Interviewer: The target is a YdhG-like domain-containing protein from Actinomycetes. Where does our 93-residue minibinder sit on it?

Target sequence: MSTTKSSTEPTTAKASKPDKATQDLQDVVDKIAGWPEPYATIGARLHETILSAGPKLKPRIWYGMPGYATSRTAPVVVFFRLDDGNMSLGLSEKATVAREPGTTLHPSAWFLTEIDDPTLAKVSELVRTAFS

Starting binder: SSASEFVSESELARLVREKDVDRRDEVLRRVILADGLEGAYRFLAASKSPIVREFAEDFGPFLNFLRFYPDISRSREKTFKYLRGFPEQWKRR

Folding the sequences together gives this model.
Amino acid sequence: MSTTKSSTEPTTAKASKPDKATQDLQDVVDKIAGWPEPYATIGARLHETILSAGPKLKPRIWYGMPGYATSRTAPVVVFFRLDDGNMSLGLSEKATVAREPGTTLHPSAWFLTEIDDPTLAKVSELVRTAFS
Amino acid sequence: SSASEFVSESELARLVREKDVDRRDEVLRRVILADGLEGAYRFLAASKSPIVREFAEDFGPFLNFLRFYPDISRSREKTFKYLRGFPEQWKRR
């Protein structure tokens, strides 16, 4: 016994809720797009570069910042922010990059003054090496 | 005083799931004021609620972010700006 359904439009019965991963991605894209220029353009390039270097990463907003993790519920590994005209890229302690054996000093944060091809190449390298 | 004196574990789990930004921010502010950032982490991490523990796992790296950015962690207002992070992440969990 079926309940009455509305039948006028072919798409009416599909829940309009996007899946959680699609919504998380959209939230990150929207956050970056809401930044004043040139930071919206720079952020979009960072976002694309991070996902290209780590295609298994899942983007989400993390404490108001674009964040990237190995699953929707795993802790964020890579993030970046804009604060008072200063952009920075960070790695959380869940990243494995730049941990040379026997060292006690580990890099975890970079400030960005410009976005150029060498900078994007460095970001790609950092992301590719942040996961084991 | 400690956070356990004014917020129950089940209320905190409900607030994380409710995604009510203003209420969640007020509760988190009170927890941090009562126990400090480290105490707030320990309170959340010890929770029997999987949803609260998942929140704590995400909070740990945020604490380390604050430690590396003293211009943020020295400012209560800037710290709470980031803590007021957008609840959309939690609304969809």

Designer: It covers strands and loops where target Trp62, Tyr63, Met65 and Phe79 form a hydrophobic patch, with charged Arg81, Asp83, Asp84 and Glu93 nearby. Binder helices 5 and 7 supply most contacts. All structures and binding effects here are computed, not measured.

Interviewer: What does Asp58Glu/Asn64Ser/Ile72Ala do?

Designer: It ranks far worse than the start, with no reliable pose. In helix 5, Asp58 pairs with target Arg60 and hydrogen-bonds to Trp62, while binder Asn64 bonds to target Glu93. Ile72 is peripheral. Changing the polar side chains' lengths may spoil their reach.

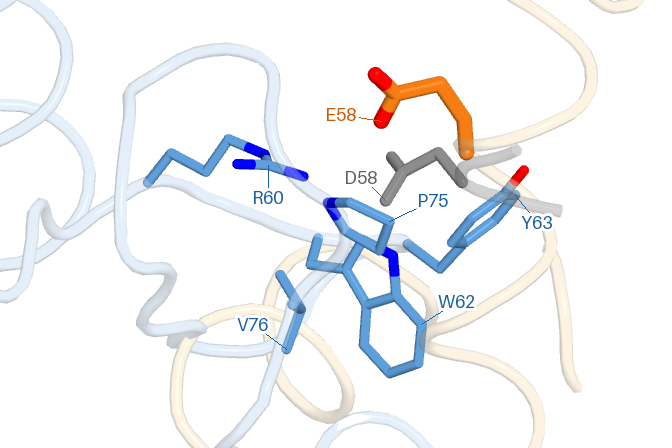
Asp58Glu near target Arg60 and Trp62, with the old side chain gray, the new one orange and target residues blue. Each close-up shows one of several predicted models, with close polar atoms joined by dashes; only those that persist from model to model count as bonds in the text.

Interviewer: And Asp25Ala?

Designer: Predicted binding improves, making this the current lead. Neither side chain at this helix 3 position holds a target contact, and binder Leu83 leaves target Tyr63, so the contacts don't explain the gain.

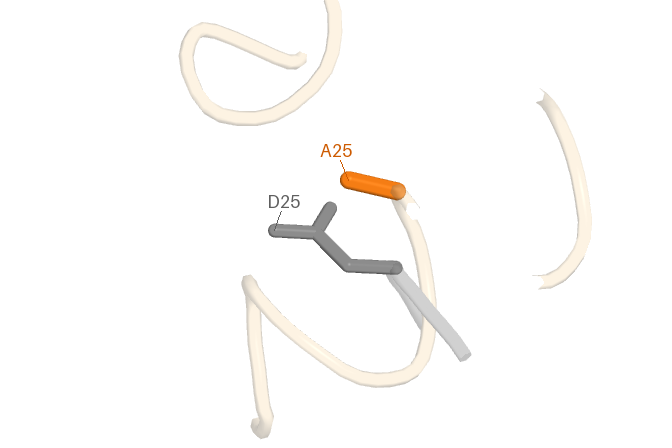
Asp25Ala, with no target residue nearby.

Interviewer: What about adding Phe55Ile/Glu77Lys/Lys78Leu?

Designer: The calculation favors it, and all three carry forward. In helix 7, Lys77 takes over Lys78's salt bridge to target Asp84, while Leu78 rests against target Asp83. Position 55 loses a faint touch on target Tyr63. The relocated positive charge may suit this acidic edge, but no mutation is isolated.

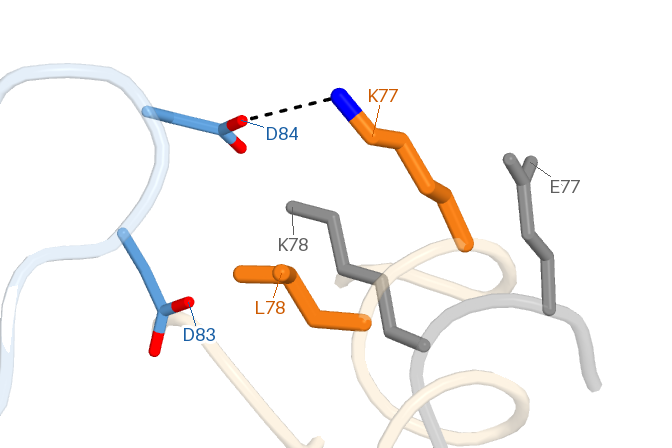
Lys78Leu and Glu77Lys beside target Asp83 and Asp84.

Interviewer: How does Ala40Leu fare?

Designer: Far worse than the current lead, with no dependable pose. Ala40, in helix 4, has no steady target contact, so the bulkier leucine may disturb the binder's own packing.

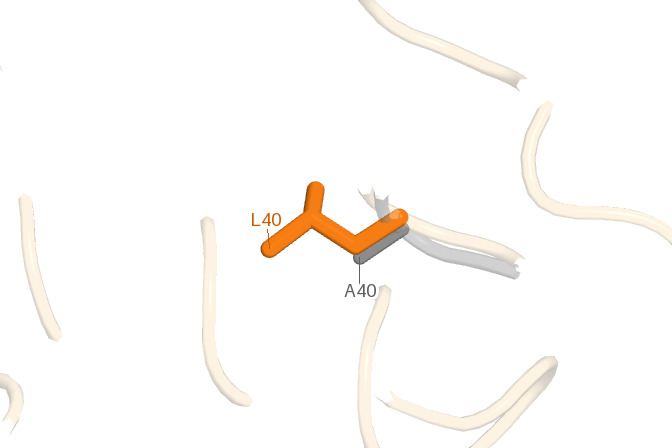
Ala40Leu, with no target residue in range.

Interviewer: And Asp58Trp/Phe62Asn/Arg92Met?

Designer: Predicted binding is greatly reduced, and the placement becomes uncertain. The design removes Asp58's salt bridge to target Arg60, Arg92's to target Asp27, and the ring lying against target Trp62 and Tyr63. Polar asparagine probably covers those aromatics poorly, though any of these losses could matter.

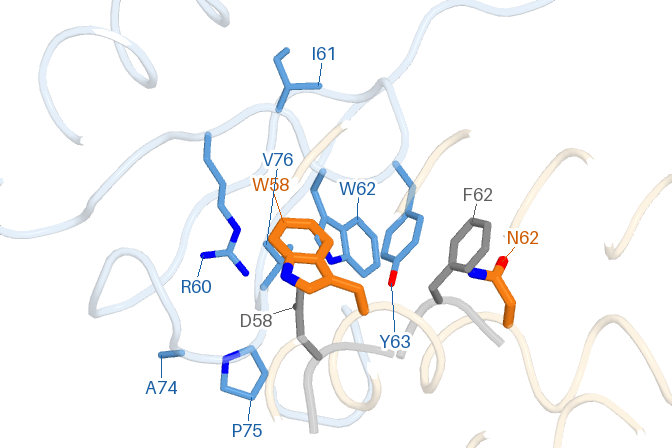
Asp58Trp and Phe62Asn near target Arg60, Trp62 and Tyr63.

Interviewer: What about Asp58Ile/Phe62Val/Asp71Ser?

Designer: It is strongly disfavored, yielding no convincing complex. Valine stays hydrophobic but lacks phenylalanine's reach, and the other mutations remove acids paired with target Arg60 and Arg81. Both shape and charge may suffer.

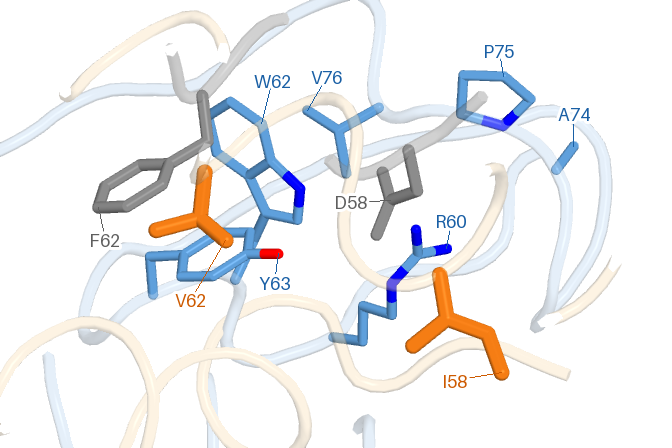
Asp58Ile and Phe62Val near target Arg60, Trp62 and Tyr63.

Interviewer: What happens with Ser10Glu?

Designer: Predicted binding is essentially unchanged, so Ser10 stays. Neither residue engages the target from helix 2, which may be why the added charge matters little.

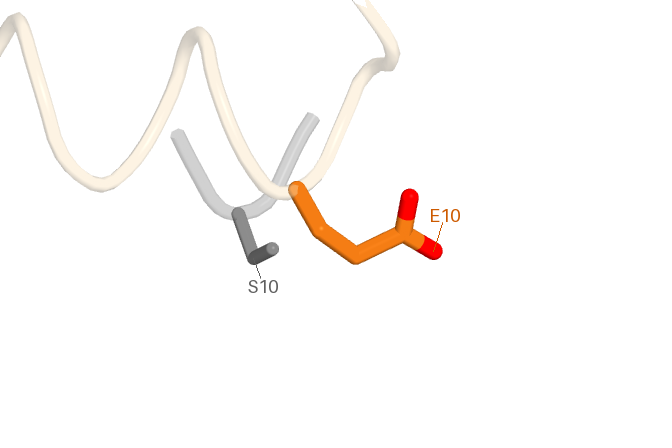
Ser10Glu, with no target residue close by.

Interviewer: And Asp58Arg/Pro61Asp/Asn64Ser?

Designer: That ranks far worse. The binder shifts, and Arg58 and Asp61 only graze target Tyr63. Gone are the salt bridge to target Arg60 and proline's packing against target Trp62 and Ser92 through Lys94. Ser64 still touches target Glu93, but without the hydrogen bond. Repulsion between the arginines may contribute.

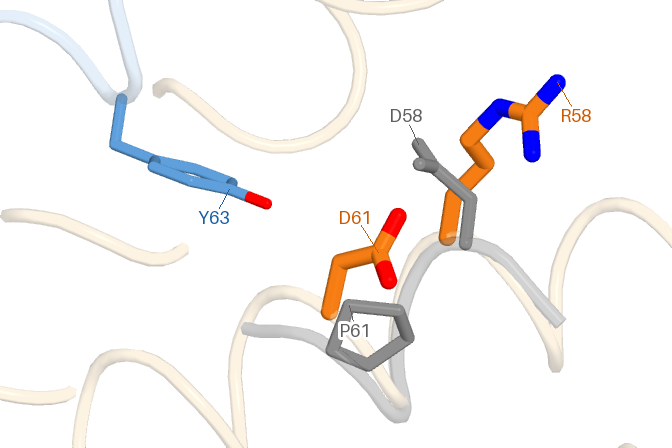
Asp58Arg and Pro61Asp with target Tyr63.

Interviewer: How about Asp58Lys/Pro61Asp/Tyr82His?

Designer: It is predicted to impair binding severely, and no trustworthy pose emerges. Besides reversing one charge and introducing another, it replaces Tyr82, which lies against target Met65 and hydrogen-bonds to Asp83. The shorter histidine may not manage both jobs.

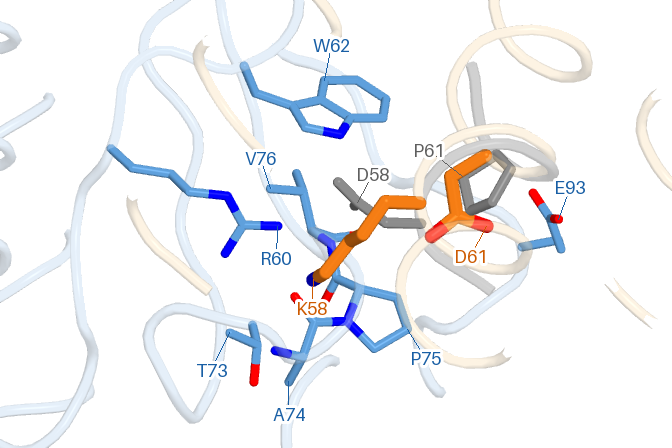
Pro61Asp and Asp58Lys near target Arg60, Trp62 and Glu93.

Interviewer: What does Asp35Glu do?

Designer: It ranks far worse, despite keeping the charge. This helix 3 position has no steady target contact either way. Elsewhere, binder Asp58 loses target Pro75 and Val76, but why one extra methylene costs so much is unclear.

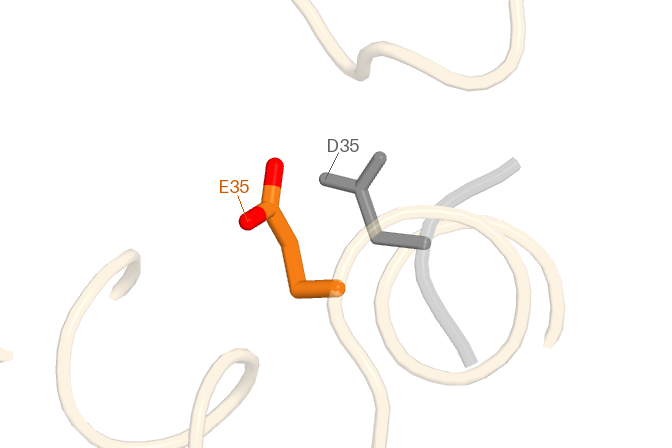
Asp35Glu, with no target residue nearby.

Interviewer: And Asp71Glu?

Designer: That is computed to be very unfavorable. The salt bridge from helix 6 to target Arg81 survives, but binder Tyr69 and Ile72 lose their packing against target Phe79 and Arg81, respectively. Accommodating the longer acid may displace these neighbors.

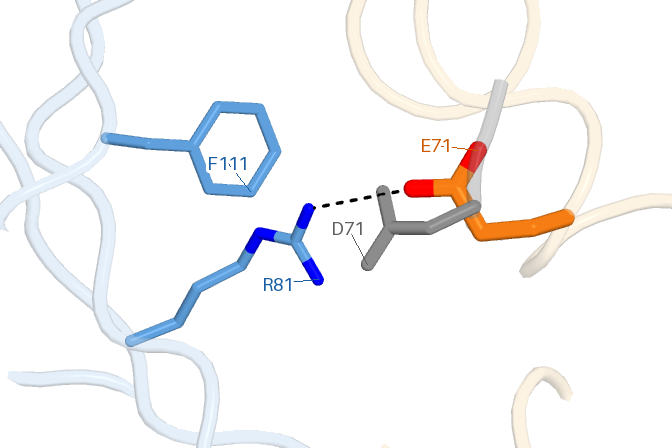
Asp71Glu beside target Arg81 and Phe111.

Interviewer: What about Phe59Trp/Gly60Tyr/Pro61Trp?

Designer: Predicted binding falls sharply, with no reliable placement. Phe59 and Gly60 only brush the target, whereas Pro61 nestles against target Trp62 and Glu93. Three consecutive large rings may overcrowd this stretch or reshape helix 5.

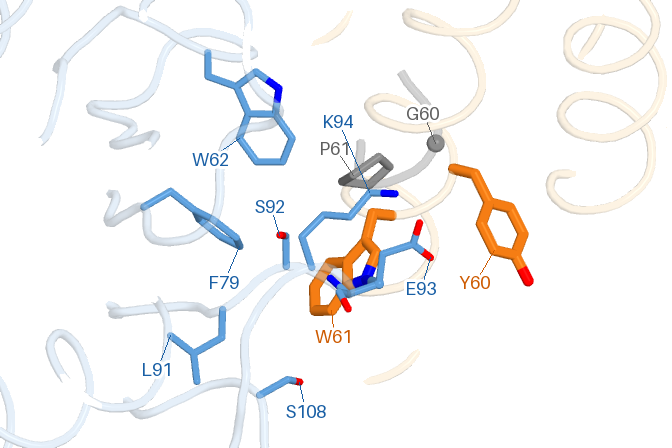
Pro61Trp and Gly60Tyr near target Trp62, Glu93 and Lys94.

Interviewer: And Glu54Pro/Glu57Pro/Phe65Met?

Designer: The calculation strongly disfavors it and finds no convincing pose. The glutamates' bonds to target Thr73 and Lys94 are given up, along with the ring contacting target Met65, Phe79 and Arg81. The prolines may also break helix 5, so the causes can't be separated.

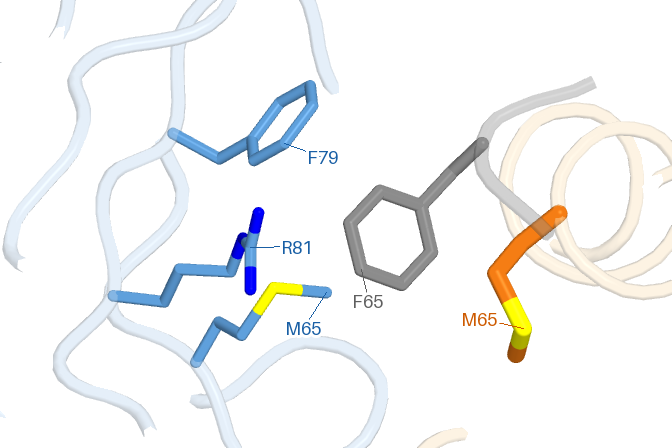
Phe65Met near target Met65, Phe79 and Arg81.

Interviewer: How does Tyr69Met do?

Designer: It ranks far worse. From a binder loop, Tyr69 leans on target Phe79 and Ala109. Methionine keeps Ala109 but trades Phe79 for target Phe111, and its flexible chain seems a poor substitute.

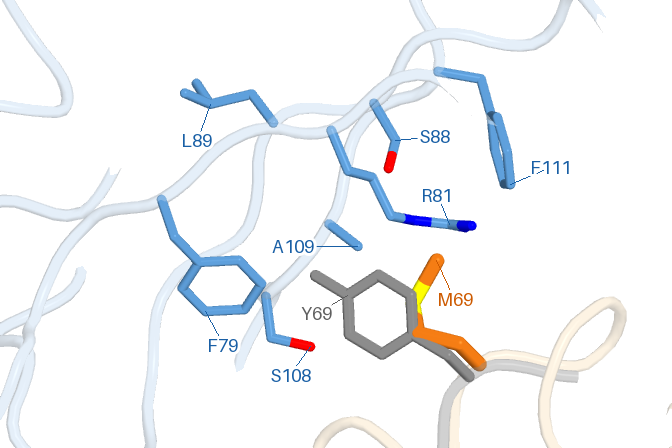
Tyr69Met among target Phe79, Ala109 and Phe111.

Interviewer: What about Ser10Glu/Pro61Asp/Lys77Glu?

Designer: Predicted binding is much reduced. Asp61 gains a salt bridge to target Lys94 but loses most of proline's packing, and Glu77 forfeits the bridge to target Asp84. Since Ser10Glu alone is neutral, those two are the likelier causes.

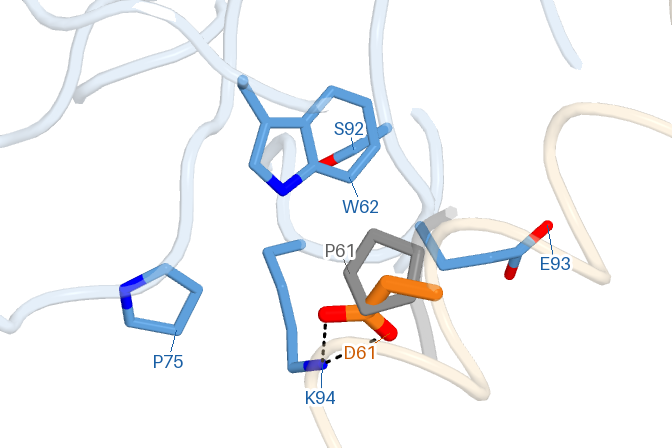
Pro61Asp near target Trp62, Glu93 and Lys94.

Interviewer: And Tyr69Phe?

Designer: It is computed to be highly unfavorable, leaving the pose uncertain. Only the hydroxyl is removed. Methionine lacks it too, suggesting that it matters, although the current lead shows only packing there, with no steady hydrogen bond to the target.

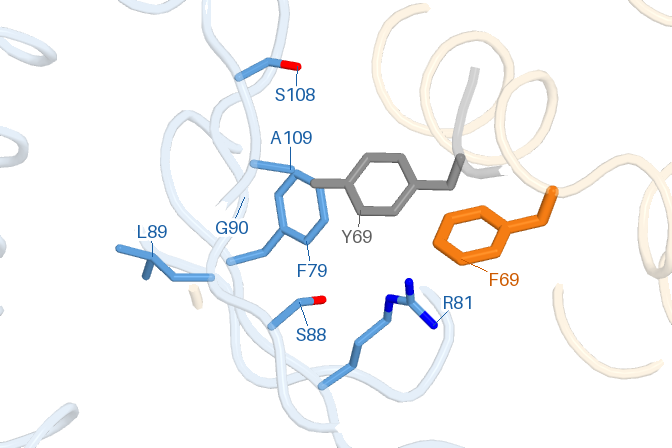
Tyr69Phe near target Phe79, Ser108 and Ala109.

Interviewer: What does Ser2Leu/Arg24Met/Pro87Ala do?

Designer: It ranks better and becomes the current lead. These positions, in helices 1, 3 and 7, hold no target contacts before or after, yet the binder shifts. Its Phe65 gains packing against target Trp62 and Tyr63, and its Phe62 backbone bonds to that tyrosine, while Asp58 releases target Arg60 and Trp62. The benefit looks indirect, with no single mutation to credit.

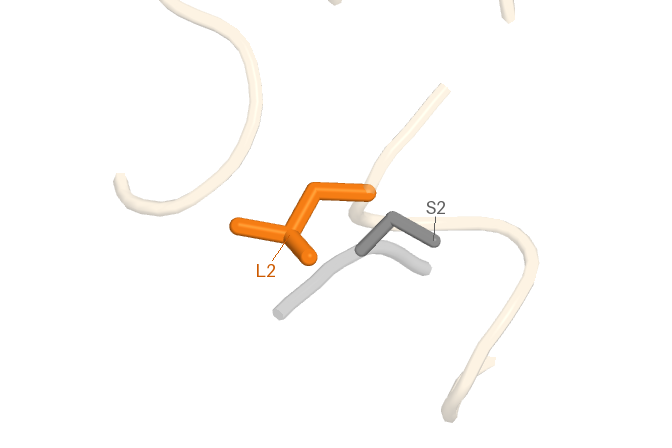
Ser2Leu, with no target residue in range.

Interviewer: And Ile55Phe?

Designer: It is predicted to improve binding and is kept, restoring the original helix 5 residue. Neither side chain steadily touches the target, so the ring may help internal packing. This hints that the earlier triple mutation owes its gain to positions 77 or 78.

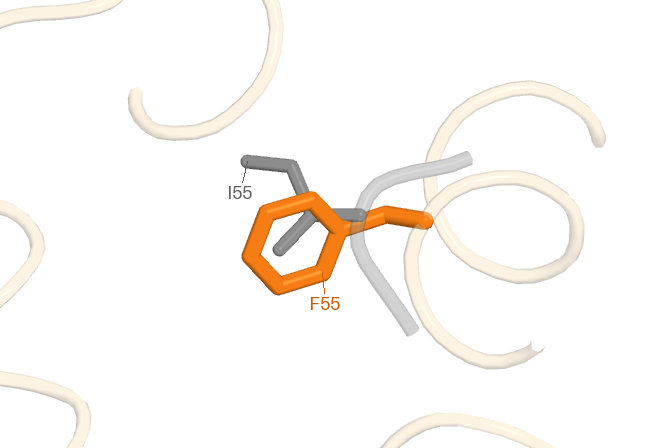
Ile55Phe, with no target residue close by.

Interviewer: Which design is best overall?

Designer: This one, which ranks far better than the start and has a confidently predicted interface. It carries Ser2Leu/Arg24Met/Asp25Ala/Glu77Lys/Lys78Leu/Pro87Ala.

Final binder: SLASEFVSESELARLVREKDVDRMAEVLRRVILADGLEGAYRFLAASKSPIVREFAEDFGPFLNFLRFYPDISRSRKLTFKYLRGFAEQWKRR

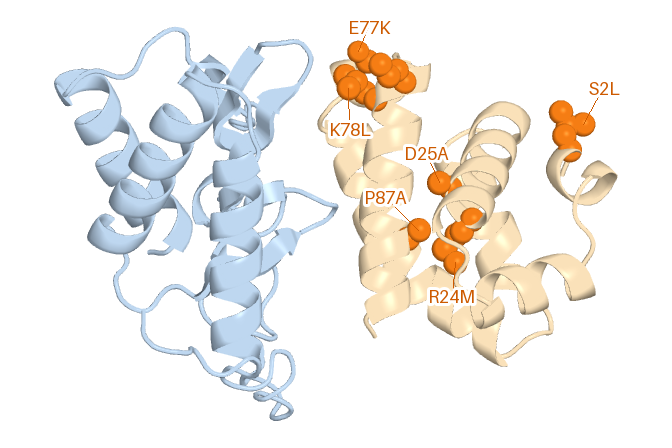
The final complex, with the target pale blue, the binder pale orange and side chains differing from the start as orange spheres.

Interviewer: So what does this target want from a binder?

Designer: The predictions favor aromatics over its hydrophobic patch: binder Phe62, Phe65, Tyr82 and Phe86 all meet target Tyr63. Position 69 favors tyrosine, which in the final model contacts target Phe79 and hydrogen-bonds to the backbone of Leu91 and Ser108.

Around that core, they favor matched polar partners: a short acid at 71 for target Arg81, lysines at 77 and 81 for target Asp84 and Asp83, and Asn64 for target Glu93.

They disfavor methionine or phenylalanine at 69, longer acids at 35 or 71, and leucine at 40. Designs replacing binder Asp58 or Pro61 also rank far worse, but those changes always come with others, and neither residue anchors the final interface.